# Varying an antibody Fv against a TusA family sulfurtransferase

The target is a sulfurtransferase TusA family protein: MSHADWEDVVDSPEELDDETAESLLEGAAAVQDMTGEVCPYPQIEAKKAIQRLESGDLLVQETDHVPSTENVPKSVEGEAEAQVWRSGDGLYRIFLRKA

The starting Fv (each chain numbered sequentially, heavy residues marked H:, light L:, target residues unprefixed): VH: EVQLVESGGGLVQPGGSLRLSCAASGFTLSLYYMNWVRQAPGKGLEWVGEIQDKDNGGTTHYAESVKGRFTISRDDSKNSLYLQMNSLKTEDTAVYYCARLPNNNGNKLIFLIVKNPWGQGTTVTVSS VL: DIVMTQTPLSLSVTPGQPASISCKSSQSLLLRYGLTGLNWVLQKPGQSPQRLIYEVSKRDSGVPDRFSGSGSGTDFTLKISRVEAEDVGVYYCMQSKSYPTFGQGTKLEIK

A model of the two together, with the target as the first chain:
């Protein structure tokens, strides 16, 4: 496996600044705590939560599992659009808007 | 259209039994916690119990006033919720609603905006 | 169990005048992320209950802006800036931090 293959996988979805992320959180339809969870559970739980929401609703998943910031968006591609916020202290929020 | 329709209410004597049904449409019942809430004549709303979604094991929880006498169940293939009421008492006289209510009791998912449909209610009268 | 206490239990209001309903919980309704599990439910005469306000202050779809909710922790208030005839019914606060519990209800009538 070449070094380039690993670098291609590392890219993440659009990153939010702090002010935008706080504003989005206030308007969220649901918030999901996935801290301490590793794949595939964050992906499974995001899919299930998205099914319970209506078009235009925003789901926020909080995670400390870095691969989730890419894998969760990929797992719901076509069902929701994703943006990511990074706190800088090891926490991430994945903002998923149901299509 | 999200809808809940209760049925099975009626007149029953103390000590008797009755089974209520709640037919859900417009959403997949197995994905949600479901609740029964009752309202005695001229009184306020009283939570009766819940049944958790299938992925959380479908476990049930009850108000103390009905524990051991009432059993909540569901049949996901019929998209229906049930309340079995045994050893009925006159104080169980009420309109019974099924409802989809939020519950954040230790769950990792906090719903802020979820439609909370209520059925139209079915009346249970326990009288001799 | 979280006990919800409403005051007043009955309220008679002249149309066009304001109304205010207080709700107190036996423990904090604070959830994670600064969220609060407090809702207001209206039961109009002859109808099933329907949610009016969620997350303390957010109006459900179709709810007029004359309804506003406020509060934090254990103390909450529902206000109607100008009461209309269609607002008659019984108002309940309901907590969703744990297994739902309701206040006793406040019956709103028109003078």
């Amino acid at each position: 496996m070449s070094h380039a293959d690993w670098e291609d996988v590392v890219d993440s979805p659009e990153e939010l600044d702090d002010e935008t992320a706080e504003s989005l959180l206030e308007g969220a339809a649901a918030v999901q705590d996935m801290t301490g969870e590793v794949c595939p559970y964050p992906q499974i739980e995001a899919k299930k939560a998205i099914q319970r929401l209506e078009s235009g609703d925003l789901l926020v998943q909080e995670t400390d599992h870095v691969p989730s910031t890419e894998n969760v968006p990929k797992s719901v591609e076509g069902e929701a659009e994703a943006q990511v916020w990074r706190s800088g202290d090891g926490l991430y929020r994945i903002f998923l808007r149901k299509a | 259209e999200v809808q809940l329709v209760e049925s099975g209410g009626g007149l029953v004597q103390p000590g008797g039994s009755l089974r209520l049904s709640c037919a859900a449409s417009g959403f997949t019942l197995s994905l949600y916690y479901m609740n029964w809430v009752r309202q005695a004549p001229g009184k306020g709303l009283e939570w009766v119990g819940e049944i958790q979604d299938k992925d959380n094991g479908g476990t049930t929880h009850y108000a103390e006033s009905v524990k051991g006498r009432f059993t909540i169940s569901r049949d996901d293939s019929k998209n229906s919720l049930y309340l079995q009421m045994n050893s009925l008492k006159t104080e169980d006289t009420a309109v019974y609603y099924c409802a989809r209510l939020p519950n954040n009791n230790g769950n990792k998912l906090i719903f802020l905006i979820v439609k909370n449909p209520w059925g139209q209610g079915t009346t249970v009268t326990v009288s001799s | 169990d979280i006990v919800m206490t409403q005051t007043p239990l009955s309220l008679s209001v002249t149309p066009g005048q304001p109304a205010s309903i207080s709700c107190k919980s036996s423990q904090s309704l604070l959830l994670r992320y600064g969220l609060t599990g407090l809702n207001w439910v209206l039961q109009k005469p002859g109808q099933s209950p329907q949610r009016l306000i969620y997350e303390v202050s957010k109006r459900d779809s179709g709810v007029p802006d004359r309804f506003s909710g406020s509060g934090s922790g254990t103390d909450f208030t529902l206000k109607i800036s100008r009461v209309e005839a269609e607002d008659v019914g019984v108002y309940y606060c309901m907590q969703s931090k744990s297994y739902p519990t309701f206040g006793q209800g406040t019956k709103l009538e028109i003078k």

All structures and effects on binding described here are inferred by computation, not observed in experiments.

## 1. L:Y33F

In CDR-L1, L:Y33 rests against target residues V31 and E62 and hydrogen-bonds to E62. What happens when phenylalanine removes its hydroxyl?

Prediction: The variant ranks about level with the start, which remains the current lead. The ring loses the hydrogen bond but contacts V31, Q32, D33 and E62, so broader packing may compensate.

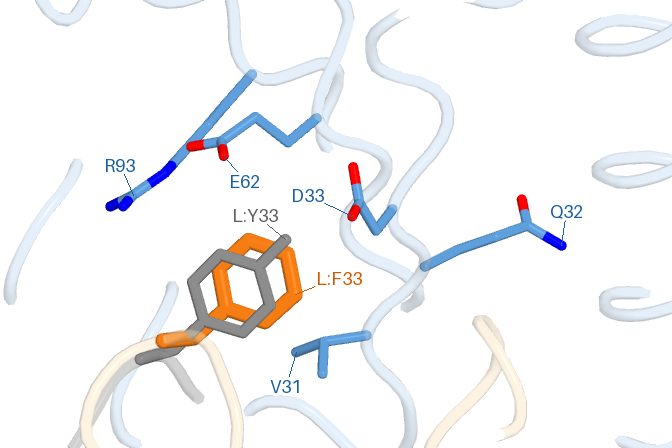
L:Y33F beside V31, Q32, D33 and E62, with the old side chain gray, the new one orange and target residues blue. In every panel, a dashed line is a polar contact in that particular model; the description keeps to bonds found in a majority of the models.

## 2. H:K108Y and H:I110V

In CDR-H3, H:K108 forms a salt bridge with E37, touches D33 and M34, and pairs backbones with D33. H:I110 pairs likewise with V31. How do tyrosine and valine fare here?

Prediction: The pair ranks lower. No reliable binding arrangement emerges, so contacts cannot explain why, though losing the charge facing E37 may contribute.

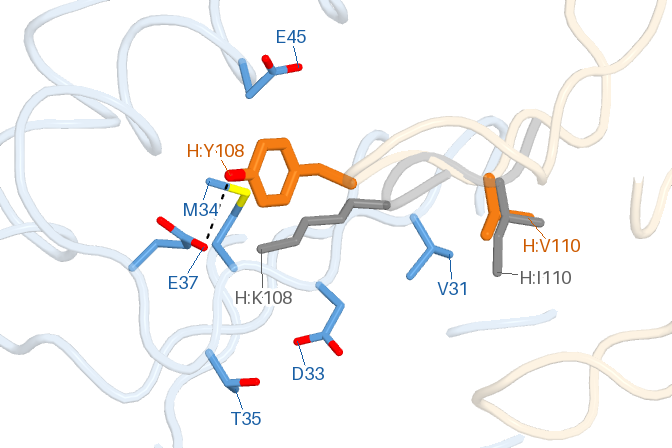
H:K108Y and H:I110V with V31, D33, M34 and E37.

## 3. L:L35F

L:L35, in CDR-L1, only grazes V31. What does a larger, aromatic side chain do?

Prediction: Predicted affinity increases, and this becomes the current lead. Phenylalanine reaches L25 and E26 on a helix as well as V31 on a strand, probably covering surface that leucine leaves open.

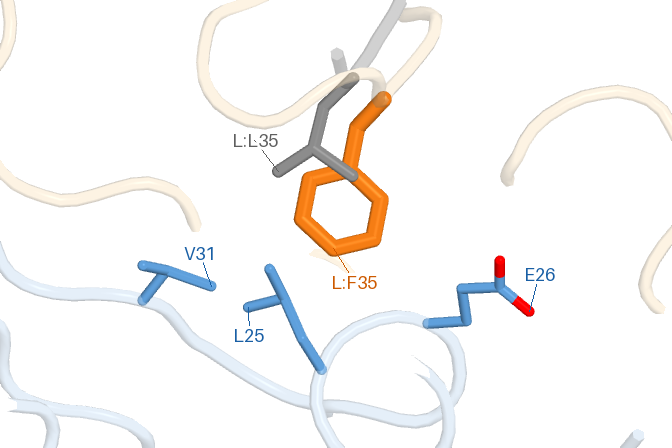
L:L35F with L25, E26 and V31.

## 4. H:Y32F

H:Y32, in CDR-H1, lies against the helix residue R52. Does its hydroxyl matter?

Prediction: Phenylalanine scores above tyrosine and is carried forward. The ring still meets R52, which gains a salt bridge to H:D55. Removing the hydroxyl may let the arginine settle more favorably between its partners.

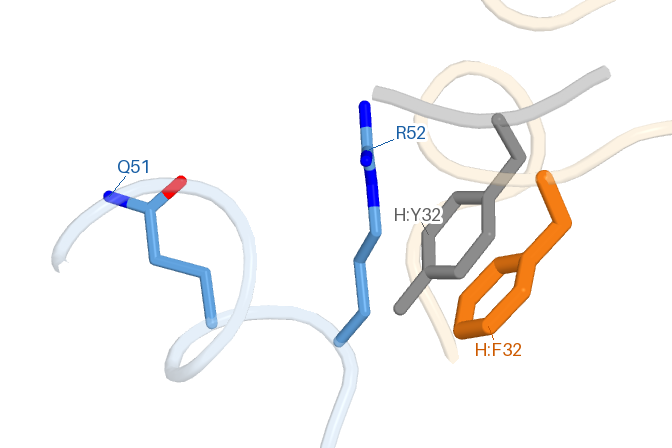
H:Y32F beside Q51 and R52.

## 5. L:R32Y

L:R32, in CDR-L1, presses against D33 and forms a salt bridge with it. What follows from exchanging it for tyrosine?

Prediction: The variant ranks lower. Tyrosine finds no lasting target contact, and H:D55 loses its salt bridges to K48 and R52. The acidic D33 seems to prefer a positive partner.

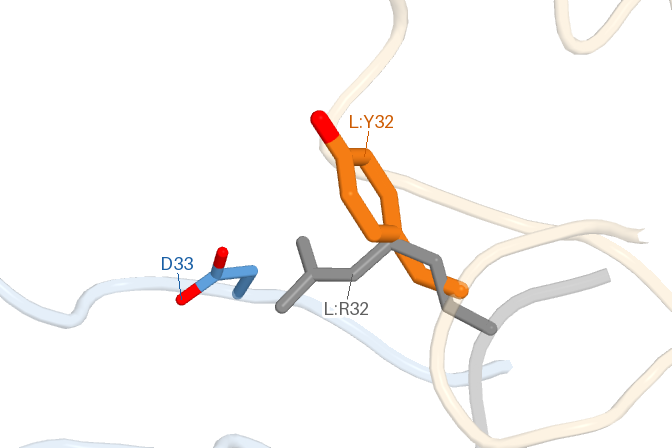
L:R32Y beside D33.

## 6. H:I113G

H:I113, in CDR-H3, touches the loop residue A29, and their backbones share a hydrogen bond. What if glycine removes the side chain altogether?

Prediction: This ranks higher and becomes the current lead. The backbone bond survives and H:L31 gains contact with R52, although packing against A29, A30 and L53 is lost. Contacts alone do not explain the gain; glycine may relieve strain in the binder's loop.

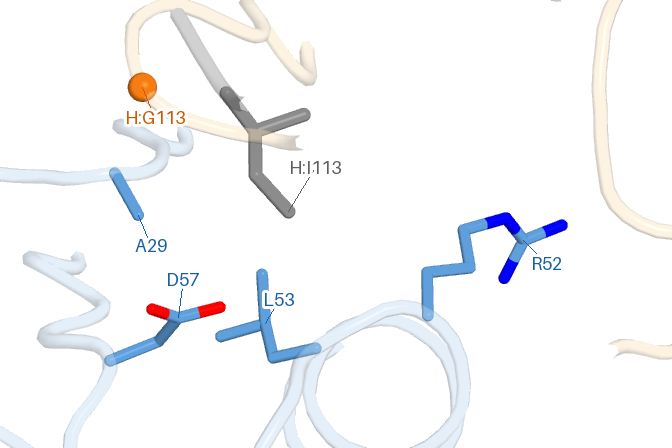
H:I113G with A29, R52 and L53.

## 7. H:F111Y and H:L112F

In the same loop, H:F111 leans on R52 and H:L112 pairs backbones with A29. How does adding a hydroxyl to one and a ring to the other play out?

Prediction: Predicted affinity decreases. H:F112 keeps the backbone bond and adds packing on A29, but H:Y111 only skims the target, and R52 loses its H:L31 packing and H:D55 salt bridge. Extra bulk from either change may unsettle this region.

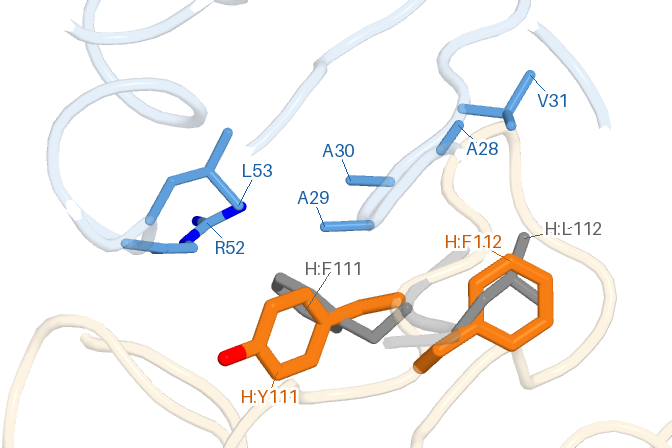
H:F111Y and H:L112F with A29, A30, R52 and L53.

## 8. L:Y33N

The ring of L:Y33 sits against V31 and E62. What happens with the smaller, polar asparagine?

Prediction: The ranking is essentially unchanged, and the current lead keeps tyrosine. Asparagine hardly reaches either residue. Since phenylalanine is also neutral, this position appears to contribute little.

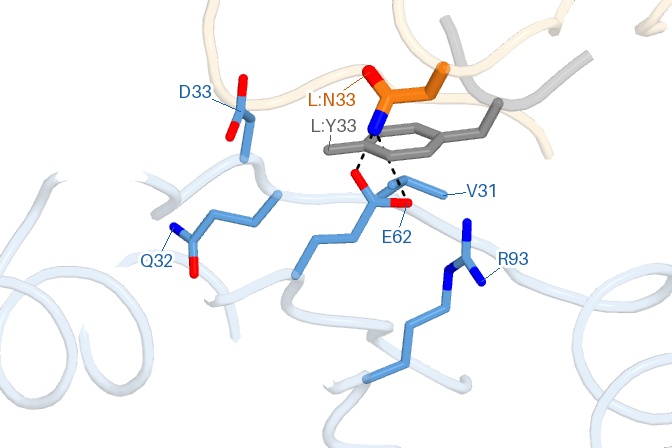
L:Y33N with V31, D33 and E62.

## 9. H:L112W and H:G113L

H:L112 and H:G113 both hydrogen-bond to the backbone of A29 through their own backbones. What comes of enlarging both side chains?

Prediction: The variant scores below the current lead. H:L113 keeps its bond and touches A29, whereas H:W112 gives up its bond and lies against R52. H:L109 also leaves A49. The added volume may displace the loop, though neither change is isolated.

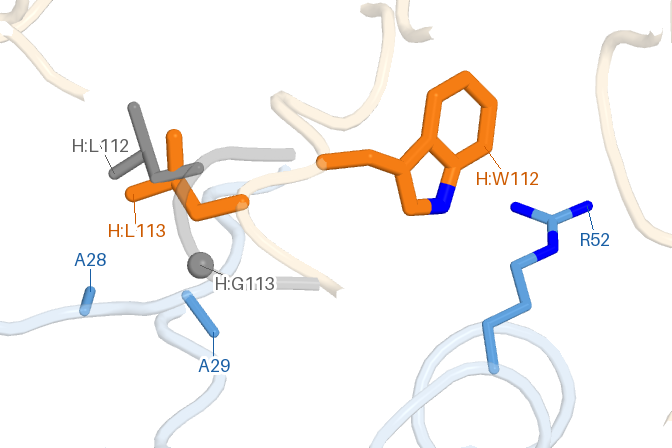
H:L112W and H:G113L near A28, A29 and R52, with the old binder laid onto the new pose.

## 10. H:L109D

H:L109, in CDR-H3, contacts Q32 on a strand and A49 on a helix. How does aspartate, similarly branched but charged, compare?

Prediction: It ranks lower. Aspartate hydrogen-bonds to Q32, but loses A49 and sits near the negative E45. Repulsion and lost hydrophobic contact probably outweigh the new bond.

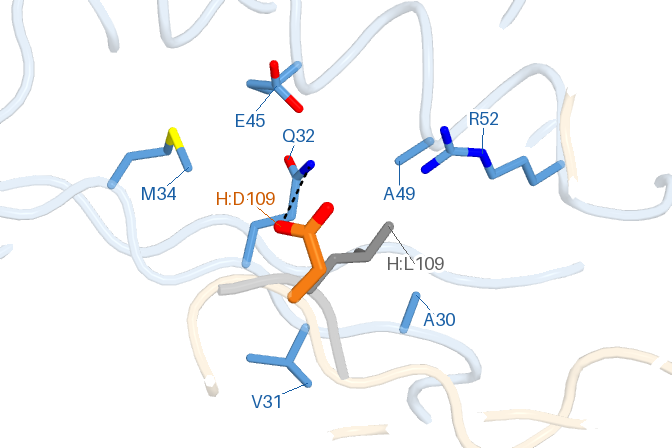
H:L109D with Q32, E45 and A49.

## 11. H:F32Y

H:F32 rests on R52. With glycine now at H:113, what does restoring tyrosine do?

Prediction: Predicted affinity decreases, even though tyrosine adds a hydrogen bond to the backbone of R52. This agrees with variant 4. The bond may not repay the cost of taking the hydroxyl out of water.

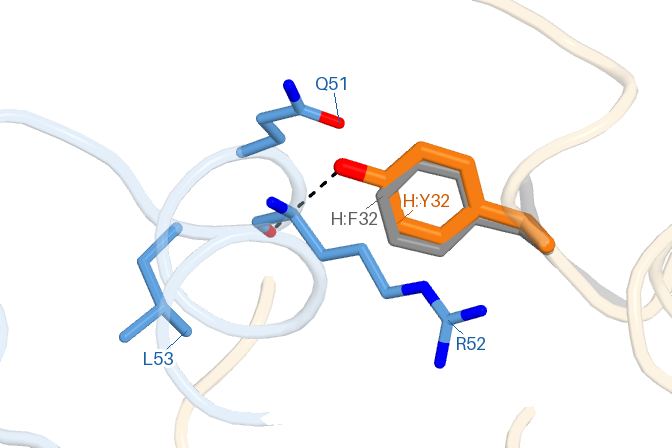
H:F32Y with Q51, R52 and L53.

## 12. H:L31I and H:F111P

H:L31, in CDR-H1, touches R52 and hydrogen-bonds to it through the backbone. H:F111 also contacts R52. Where do isoleucine and proline place the design?

Prediction: It scores far below the current lead. H:I31 keeps both interactions and adds Q51, while H:P111 merely brushes A29 and A30, and the bridge from H:D55 to R52 disappears. Proline may distort the stretch that pairs with the target's backbone, but the two effects cannot be separated.

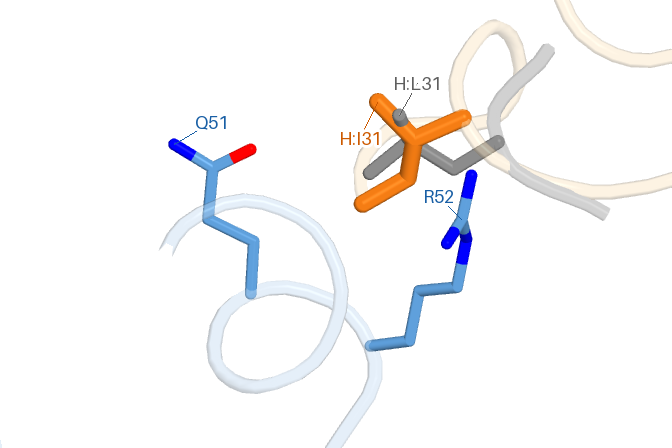
H:L31I beside Q51 and R52.

## 13. H:D55N and H:F111L

H:D55, in CDR-H2, forms salt bridges with K48 and R52, and H:F111 lies against R52. What results from removing both the charge and the ring?

Prediction: The variant ranks higher, and both changes enter the current lead. Each new side chain makes only faint contact, but H:L109 now reaches R52. Repacking around that arginine may help, although the contacts explain the gain poorly and neither change can claim it alone.

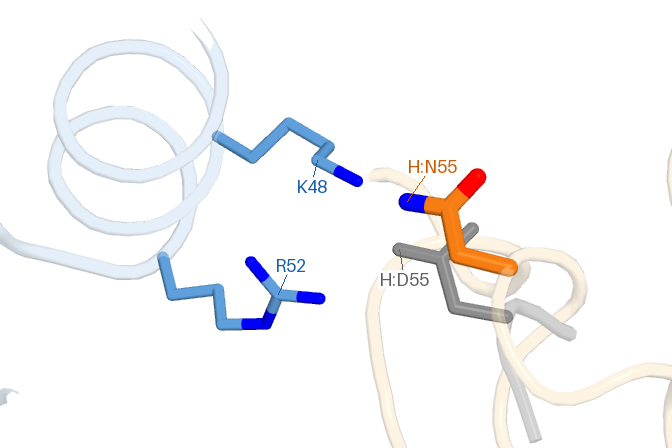
H:D55N beside K48 and R52.

## 14. H:L109V and H:L112N

H:L109 now touches Q32, A49 and R52, while H:L112 pairs backbones with A29. What do a shorter valine and a polar asparagine bring?

Prediction: Predicted affinity decreases sharply. Valine just grazes V31, and H:N112 loses the backbone bond. Valine is probably too short to span strand and helix, though either change could drive the drop.

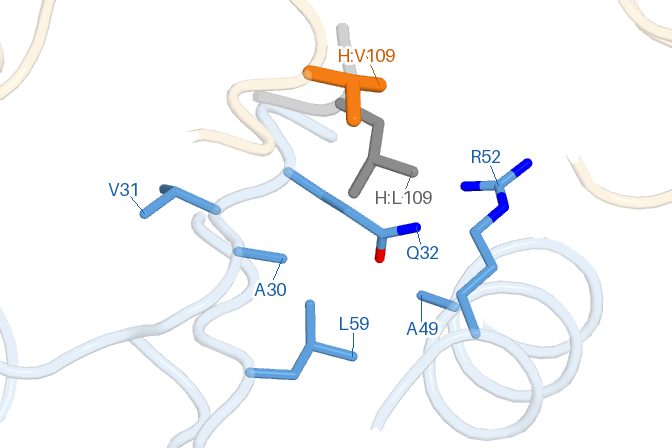
H:L109V with V31, Q32, A49 and R52.

## 15. H:I110V

H:I110 shares a backbone hydrogen bond with V31. What does valine, part of variant 2, do by itself?

Prediction: Valine scores below isoleucine. It retains the bond and even packs against V31, so the contacts offer no clear reason.

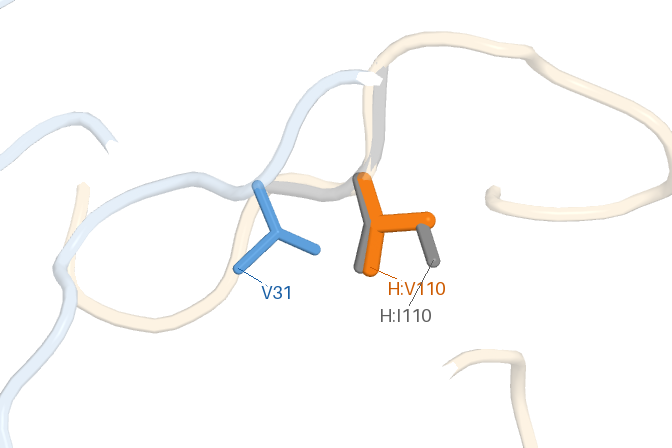
H:I110V beside V31.

## 16. H:L111H

H:L111 makes only glancing contact with A29 and A30. How does the design respond to histidine?

Prediction: It ranks far lower. Histidine itself scarcely meets A29 and R52, but H:L109 loses both A49 and R52. Position H:111 may therefore act by shaping the loop, with a polar ring shifting the nearby leucine.

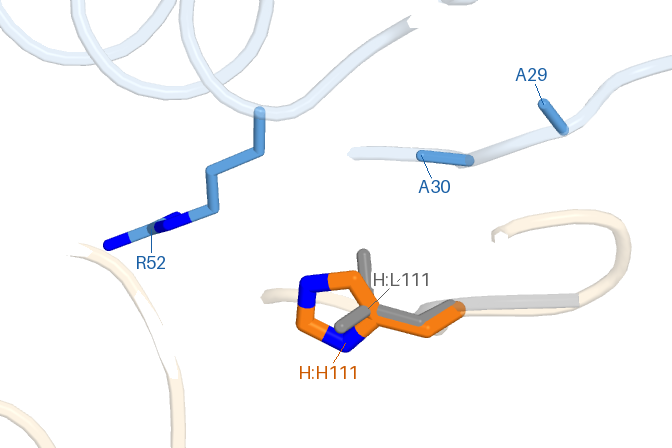
H:L111H with A29, A30 and R52.

## 17. L:R32F

L:R32 still offers D33 both packing and a salt bridge. What happens with a nonpolar ring in its place?

Prediction: Predicted affinity decreases, so arginine stays. Phenylalanine touches D33 but cannot pair with its charge. Together with variant 5, this suggests that the salt bridge is what counts.

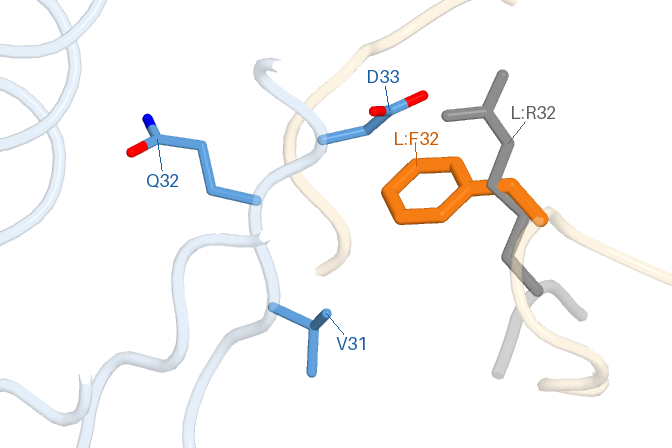
L:R32F with V31, Q32 and D33.

## What this target wants from a binder

The best design is variant 13, which carries L:L35F, H:Y32F, H:I113G, H:D55N and H:F111L. It ranks far higher than the start, and its interface is predicted with confidence.

Its sequence: VH: EVQLVESGGGLVQPGGSLRLSCAASGFTLSLFYMNWVRQAPGKGLEWVGEIQDKNNGGTTHYAESVKGRFTISRDDSKNSLYLQMNSLKTEDTAVYYCARLPNNNGNKLILLGVKNPWGQGTTVTVSS VL: DIVMTQTPLSLSVTPGQPASISCKSSQSLLLRYGFTGLNWVLQKPGQSPQRLIYEVSKRDSGVPDRFSGSGSGTDFTLKISRVEAEDVGVYYCMQSKSYPTFGQGTKLEIK

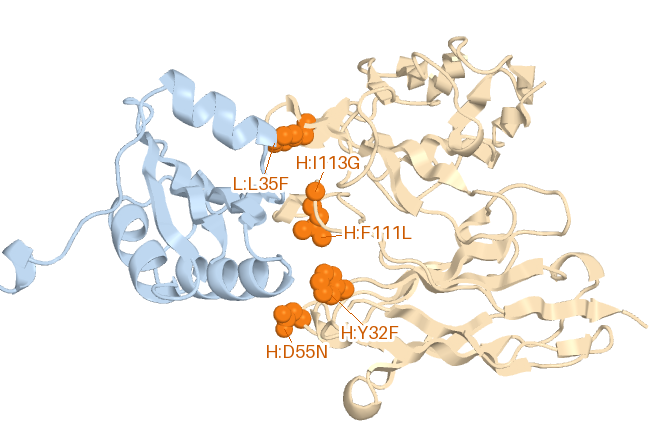
The final complex, with the target pale blue, the binder pale orange and side chains that differ from the start as orange spheres.

The predictions favor a CDR-H3 that pairs backbones with the target: H:K108 with D33, H:I110 with V31, and H:L112 and H:G113 with A29. Along this stretch they prefer leucine at H:109 to reach Q32, A49 and R52, isoleucine over valine at H:110, leucine over histidine at H:111, and glycine at H:113.

Around that loop, they favor phenylalanine at H:32 against R52 and at L:35 against L25 and V31. Opposite charges complete the modelled interface: L:R32 with D33, H:K108 with E37, H:K115 with E54, L:K58 with E26 and H:D53 with R52. Of these, only L:R32 is changed on its own, and arginine outranks both aromatic replacements. L:33, by contrast, tolerates both substitutions tried.

The predictions disfavor a negative charge near E45, a hydroxyl at H:32, and the paired changes that put proline, extra bulk or shorter side chains into H:109 through H:112. An added hydrogen bond or contact does not by itself raise predicted affinity; preserving the fit of CDR-H3 appears to matter more.